Biochemist: The target is a cyanobacterial HigB family toxin from a type II toxin-antitoxin system: MLLWYERTTENDFAGLTEVRQVFPSTDGVGNFVVFNIGGNKYRLITYIDWAAQFVFIRAVLTHAEYDKEAWKNDDWYQSS

The starting antibody Fv, numbered sequentially along each chain, is: VH: EVQLVESGGGLVQPGGSLRLSCAASGFTLSLYQMHWVRQSPGKGLEWVARIVPLFGVTRYADSVKGRFTISADTSKNTAYLQMNSLRAEDTAIYYCSRGKGVADAALDYWGQGTLVTVSS VL: DIQMTQSPILLSASVGDRVTITCRASQDVRRSVAWYQQRTNGSPRLLIYSASFLQSGVPSRFSGSRSGTDFTLTISSLQPEDEADYYCQQDRSSPLTFGAGTKVEIK

Where do they meet?

Structural biologist: On the target's first helix, around Trp4 and Tyr5, and the strand from Gln53 to Val60, with nearby loops. Every structure and binding effect here is a computed estimate, not a measurement.

Biochemist: Do heavy-chain Gly101 to Phe and Ala103 to Ser affect binding?

Structural biologist: They seem to: predicted binding weakens greatly. In CDR-H3, Gly101 grazes the target's Phe54 and Val55, and Ala103 rests on its Thr9. The variant has no reliable placement. A ring may crowd the loop, but either mutation could be responsible.

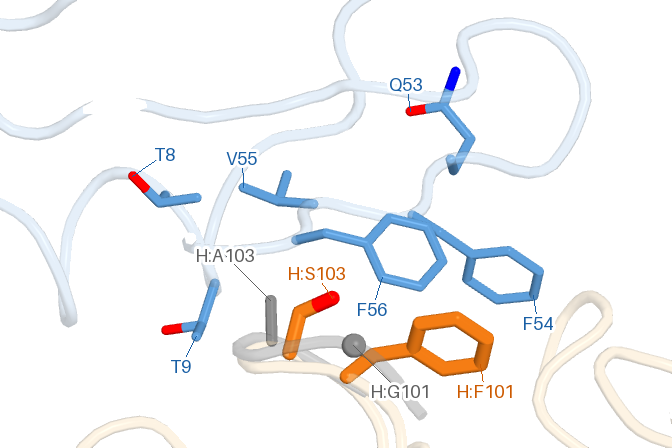
Heavy-chain Gly101 to Phe and Ala103 to Ser near the target's Thr9, Phe54 and Val55, with old side chains gray, new ones orange and target residues blue. Throughout, dashed lines are the polar contacts of just the one model drawn; the description keeps to bonds found in a majority of the models.

Biochemist: Before I order heavy-chain Phe55 to Val with light-chain Phe53 to Val, do they hurt binding?

Structural biologist: Yes, predicted binding suffers badly, and the docking becomes uncertain. Heavy-chain Phe55 covers the target's Met1, Trp4, Tyr5 and Ile57, while light-chain Phe53 covers its Ala51 and Ala52. Valine probably lacks the reach at one or both sites.

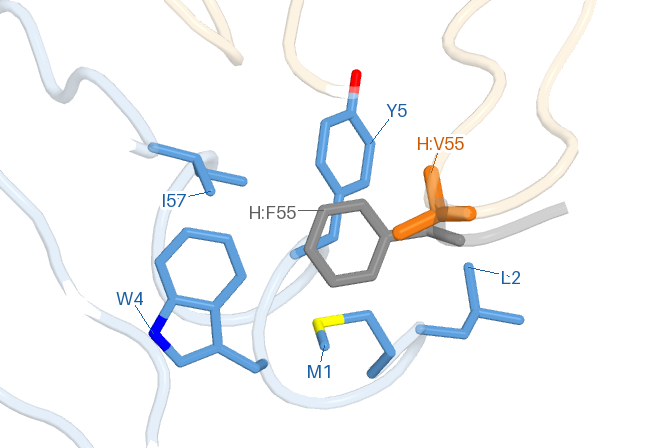
Heavy-chain Phe55 to Val beside the target's Met1, Trp4, Tyr5 and Ile57.

Biochemist: What does heavy-chain Val102 to Gly do to affinity?

Structural biologist: It lowers predicted affinity sharply, leaving no dependable arrangement. Val102 nestles among the target's Trp4, Tyr5, Val55 and Ile57, and hydrogen-bonds to Val55 backbone to backbone. Glycine presumably empties that hydrophobic niche and loosens the loop.

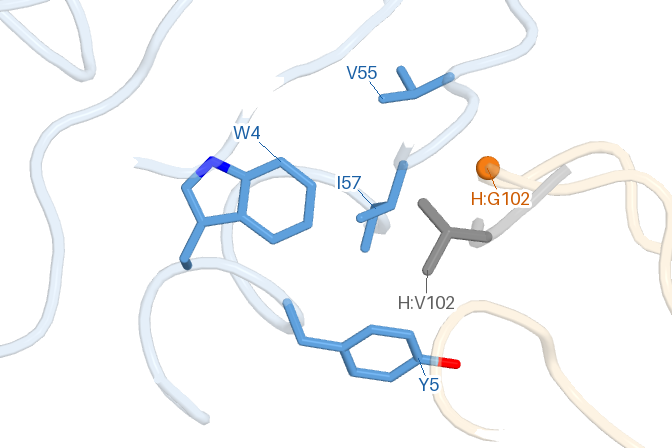
Heavy-chain Val102 to Gly, overlaid on the earlier pose, with the target's Trp4, Tyr5, Val55 and Ile57.

Biochemist: Characterise heavy-chain Gly101 to Leu with light-chain Phe53 to Val.

Structural biologist: Strongly unfavourable in the prediction, with no trustworthy complex. Leucine adds bulk where glycine skims the target strand, and valine removes the ring over the target's Ala51 and Ala52. Either could explain it.

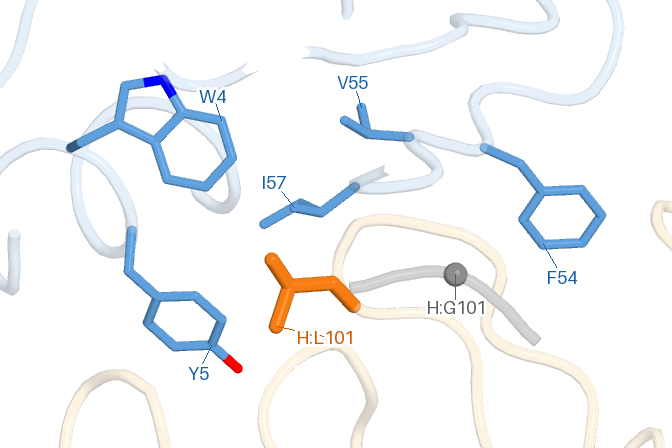
Heavy-chain Gly101 to Leu near the target's Phe54, Val55 and Ile57.

Biochemist: Would heavy-chain Asp104 to Arg be a gain or a loss?

Structural biologist: A large predicted gain, making this the current lead. Aspartate simply lies against the target's Phe54. Arginine keeps that contact and hydrogen-bonds to the target's Gln53 backbone, probably because it is long enough to reach and can donate hydrogen bonds.

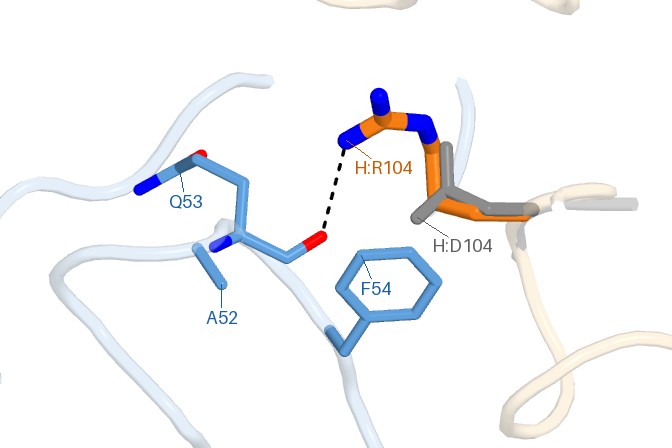
Heavy-chain Asp104 to Arg with the target's Ala52, Gln53 and Phe54.

Biochemist: Do heavy-chain Phe55 to Tyr and Gly101 to Lys change binding?

Structural biologist: Apparently so: modelled binding falls far below the current lead's, and the orientation is unresolved. Tyrosine brings a hydroxyl to the largely hydrophobic patch around the target's Trp4 and Ile57, while lysine brings bulk and charge beside its Val55. Their effects can't be separated.

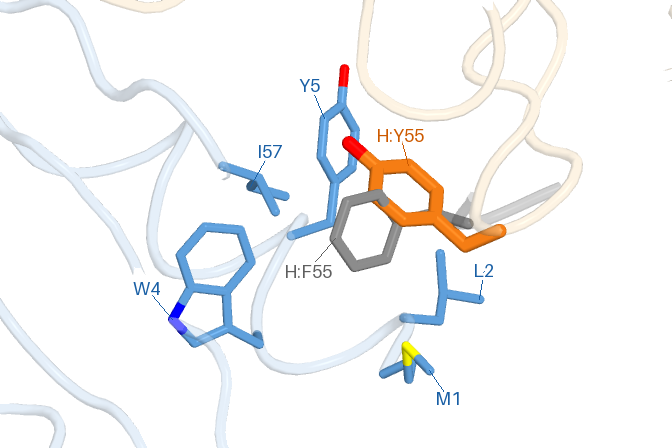
Heavy-chain Phe55 to Tyr, overlaid on the earlier pose, with the target's Met1, Trp4, Tyr5 and Ile57.

Biochemist: Would light-chain Ser50 to Asp hurt binding?

Structural biologist: No, it's predicted to be essentially neutral, so the current lead stays. Serine, in CDR-L2, touches the target's Ala52 and hydrogen-bonds to its backbone. Aspartate keeps only the packing, suggesting that bond is dispensable.

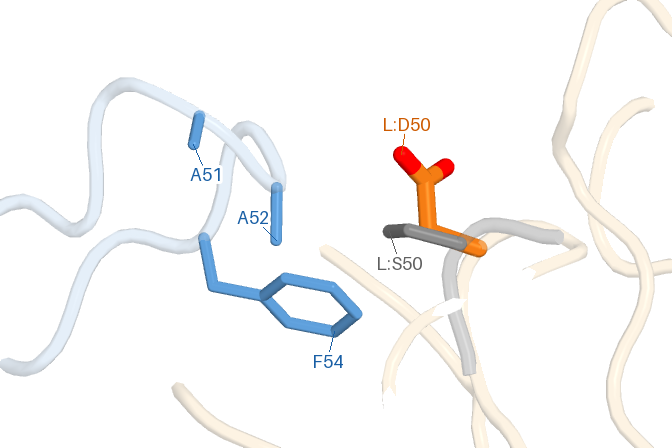
Light-chain Ser50 to Asp beside the target's Ala51, Ala52 and Phe54.

Biochemist: What do heavy-chain Leu54 to Tyr and Gly101 to Asn do to affinity?

Structural biologist: They lower it steeply in the prediction, and no convincing fit emerges. Leu54, in CDR-H2, meets the target's Met1, Ile57 and Val60. Tyrosine might be too large there, or asparagine might crowd the strand that Gly101 brushes.

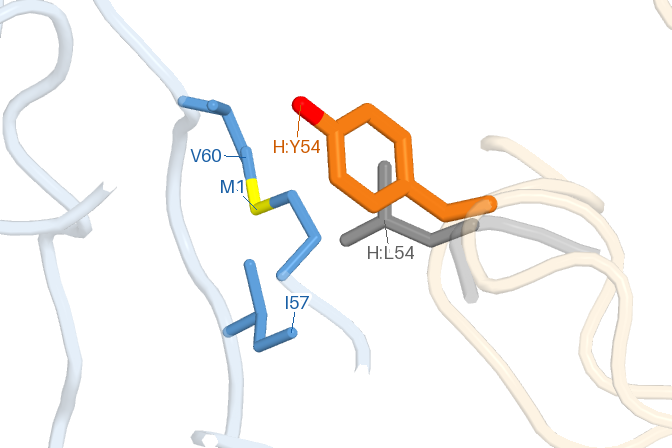
Heavy-chain Leu54 to Tyr with the target's Met1, Ile57 and Val60.

Biochemist: How would you characterise heavy-chain Gly101 to Ser with light-chain Ser50 to Gln?

Structural biologist: Unfavourable: predicted binding suffers. Both new residues touch the target's Phe54; glutamine retains the bond to its Ala52 backbone, and serine bonds to its Val55 backbone. On the heavy chain, Arg104 gains a salt bridge to the target's Asp12 and Ala103 meets Thr9, but Val102 loses its packing and backbone bond with Val55, and Ala106 leaves Phe54. The new contacts seem to come at the cost of the loop's seating.

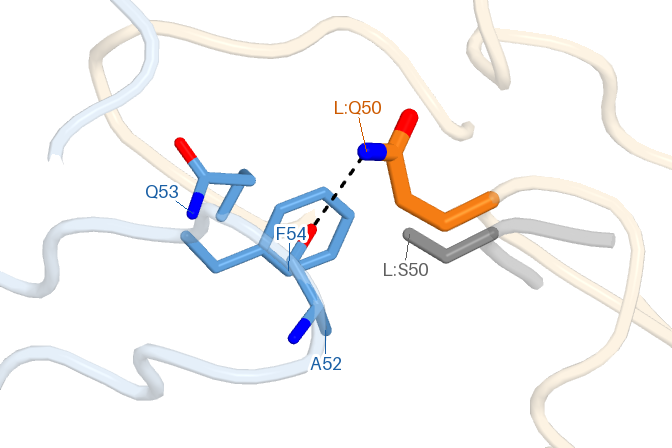
Light-chain Ser50 to Gln with the target's Ala52, Gln53 and Phe54.

Biochemist: Are heavy-chain Leu31 to Tyr and Arg104 to Glu a gain or a loss?

Structural biologist: A large predicted loss. In CDR-H1, leucine touches only the target's Ile57, whereas tyrosine spans Ile57 to Val60 and bonds to the Val60 backbone. Glutamate stays on the target's Phe54 but lacks the Gln53 bond, which may outweigh that broader coverage.

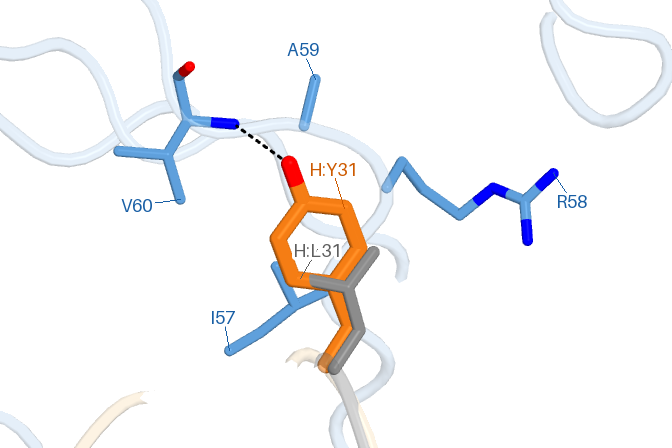
Heavy-chain Leu31 to Tyr along the target's Ile57, Arg58, Ala59 and Val60.

Biochemist: Does heavy-chain Arg104 to Glu affect binding on its own?

Structural biologist: It seems to: predicted binding weakens greatly. Packing on the target's Phe54 survives, but the Gln53 bond goes, as does the bond from heavy-chain Gln33 to the target's Tyr5. Like the original aspartate, glutamate cannot donate to a backbone carbonyl, a plausible reason both trail arginine.

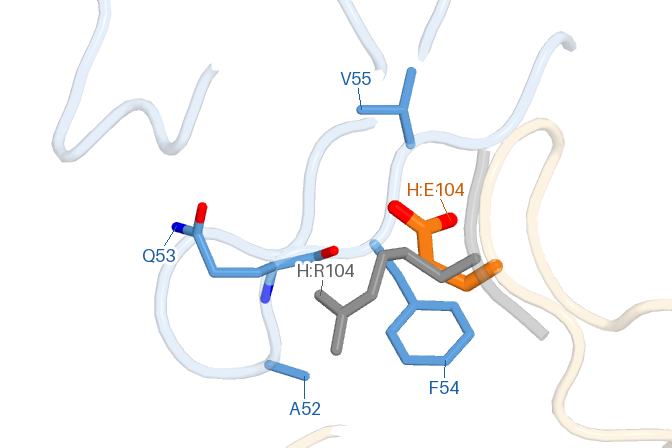
Heavy-chain Arg104 to Glu with the target's Ala52, Gln53 and Phe54.

Biochemist: Before I order heavy-chain Leu31 to Tyr with Lys100 to Arg, is there a cost?

Structural biologist: No, they're predicted to help, and this variant becomes the current lead. Tyrosine extends from the target's Ile57 to Ala59 and Val60. Arginine keeps lysine's packing on its Phe54 and Phe56 and adds a salt bridge to Asp49. Heavy-chain Val102 also gains packing and a backbone bond with the target's Tyr5, and light-chain Arg92 pairs with its Asp12. Either mutation, or both, could supply the benefit.

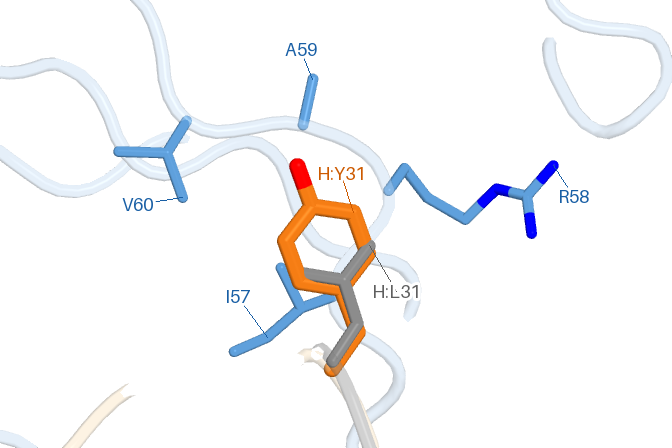
Heavy-chain Leu31 to Tyr beside the target's Ile57, Ala59 and Val60.

Biochemist: What does heavy-chain Gly101 to Ile do to affinity?

Structural biologist: Predicted affinity drops sharply. Isoleucine reaches the target's Ile57, but heavy-chain Val102 trades its hold on Tyr5 for contact with Thr8, and heavy-chain Arg100 loses Asp49. This isolated mutation suggests that a side chain here displaces the loop, consistent with every earlier Gly101 replacement.

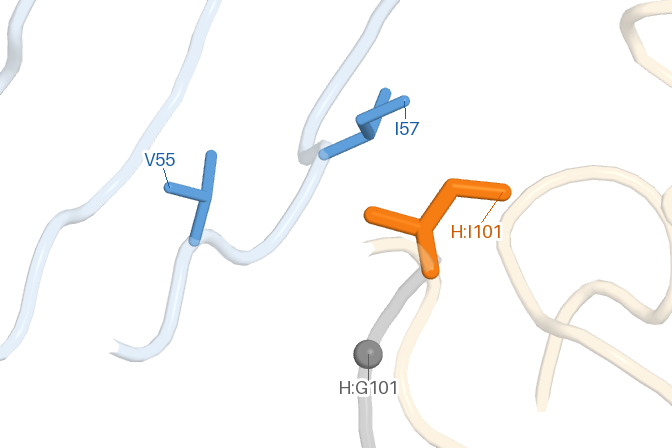
Heavy-chain Gly101 to Ile, with the old binder overlaid on the new pose, near the target's Val55 and Ile57.

Biochemist: Characterise light-chain Phe53 to Leu.

Structural biologist: Unfavourable: modelled binding declines. Leucine keeps the target's Ala52 but misses Ala51. On the heavy chain, Arg100 loses its bridge to Asp49, although Tyr32 and Leu54 pick up the target's Phe56 and Ile57, respectively. The flat ring probably covers this loop better, which also fits the valine variants.

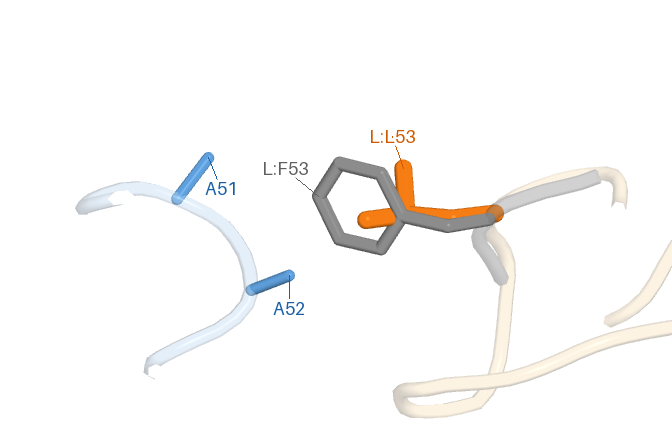
Light-chain Phe53 to Leu with the target's Ala51 and Ala52.

Biochemist: Would heavy-chain Ala103 to Thr with light-chain Arg31 to Asn be a gain or a loss?

Structural biologist: A predicted gain, giving a new current lead. Alanine only brushes the target, whereas threonine settles against its Thr9 and Val55, perhaps filling a small gap. Light-chain position 31 makes no consistent contact either way, though its contribution can't be excluded. The gain comes despite heavy-chain Val102 leaving the target's Trp4 and light-chain Arg92 losing Asp12.

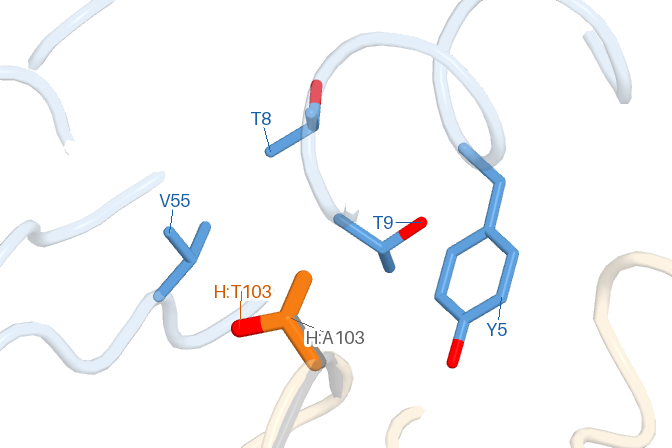
Heavy-chain Ala103 to Thr among the target's Tyr5, Thr8, Thr9 and Val55.

Biochemist: Which design comes out best overall?

Structural biologist: That last variant, with a confidently modelled interface and far better predicted binding than the start. It carries heavy-chain Tyr31, Arg100, Thr103 and Arg104, plus light-chain Asn31: VH: EVQLVESGGGLVQPGGSLRLSCAASGFTLSYYQMHWVRQSPGKGLEWVARIVPLFGVTRYADSVKGRFTISADTSKNTAYLQMNSLRAEDTAIYYCSRGRGVTRAALDYWGQGTLVTVSS VL: DIQMTQSPILLSASVGDRVTITCRASQDVRNSVAWYQQRTNGSPRLLIYSASFLQSGVPSRFSGSRSGTDFTLTISSLQPEDEADYYCQQDRSSPLTFGAGTKVEIK

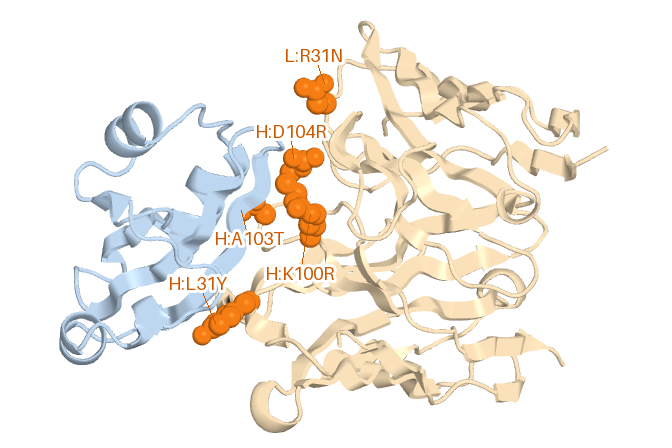
The final complex, with the target pale blue, the binder pale orange and side chains that differ from the start as orange spheres.

Biochemist: What does this target want from a binder?

Structural biologist: The predictions favour a CDR-H3 seated closely between helix and strand. On the heavy chain, that means glycine at 101, a hydrophobic valine at 102 paired with the target's Val55 backbone, and a long hydrogen-bond donor, arginine, at 104. Heavy-chain Arg100 by the target's Asp49, Tyr31 along the strand and Thr103 against Thr9 also look suitable, though none is tested alone.

Around that core, they favour keeping the rings of light-chain Phe53 over the target's Ala51 and Ala52 and, less certainly, heavy-chain Phe55 against the helix. Light-chain position 50 tolerates aspartate. They disfavour side chains at heavy-chain 101, stripping the one at 102, acids at 104, and new contacts that pull the loop out of place.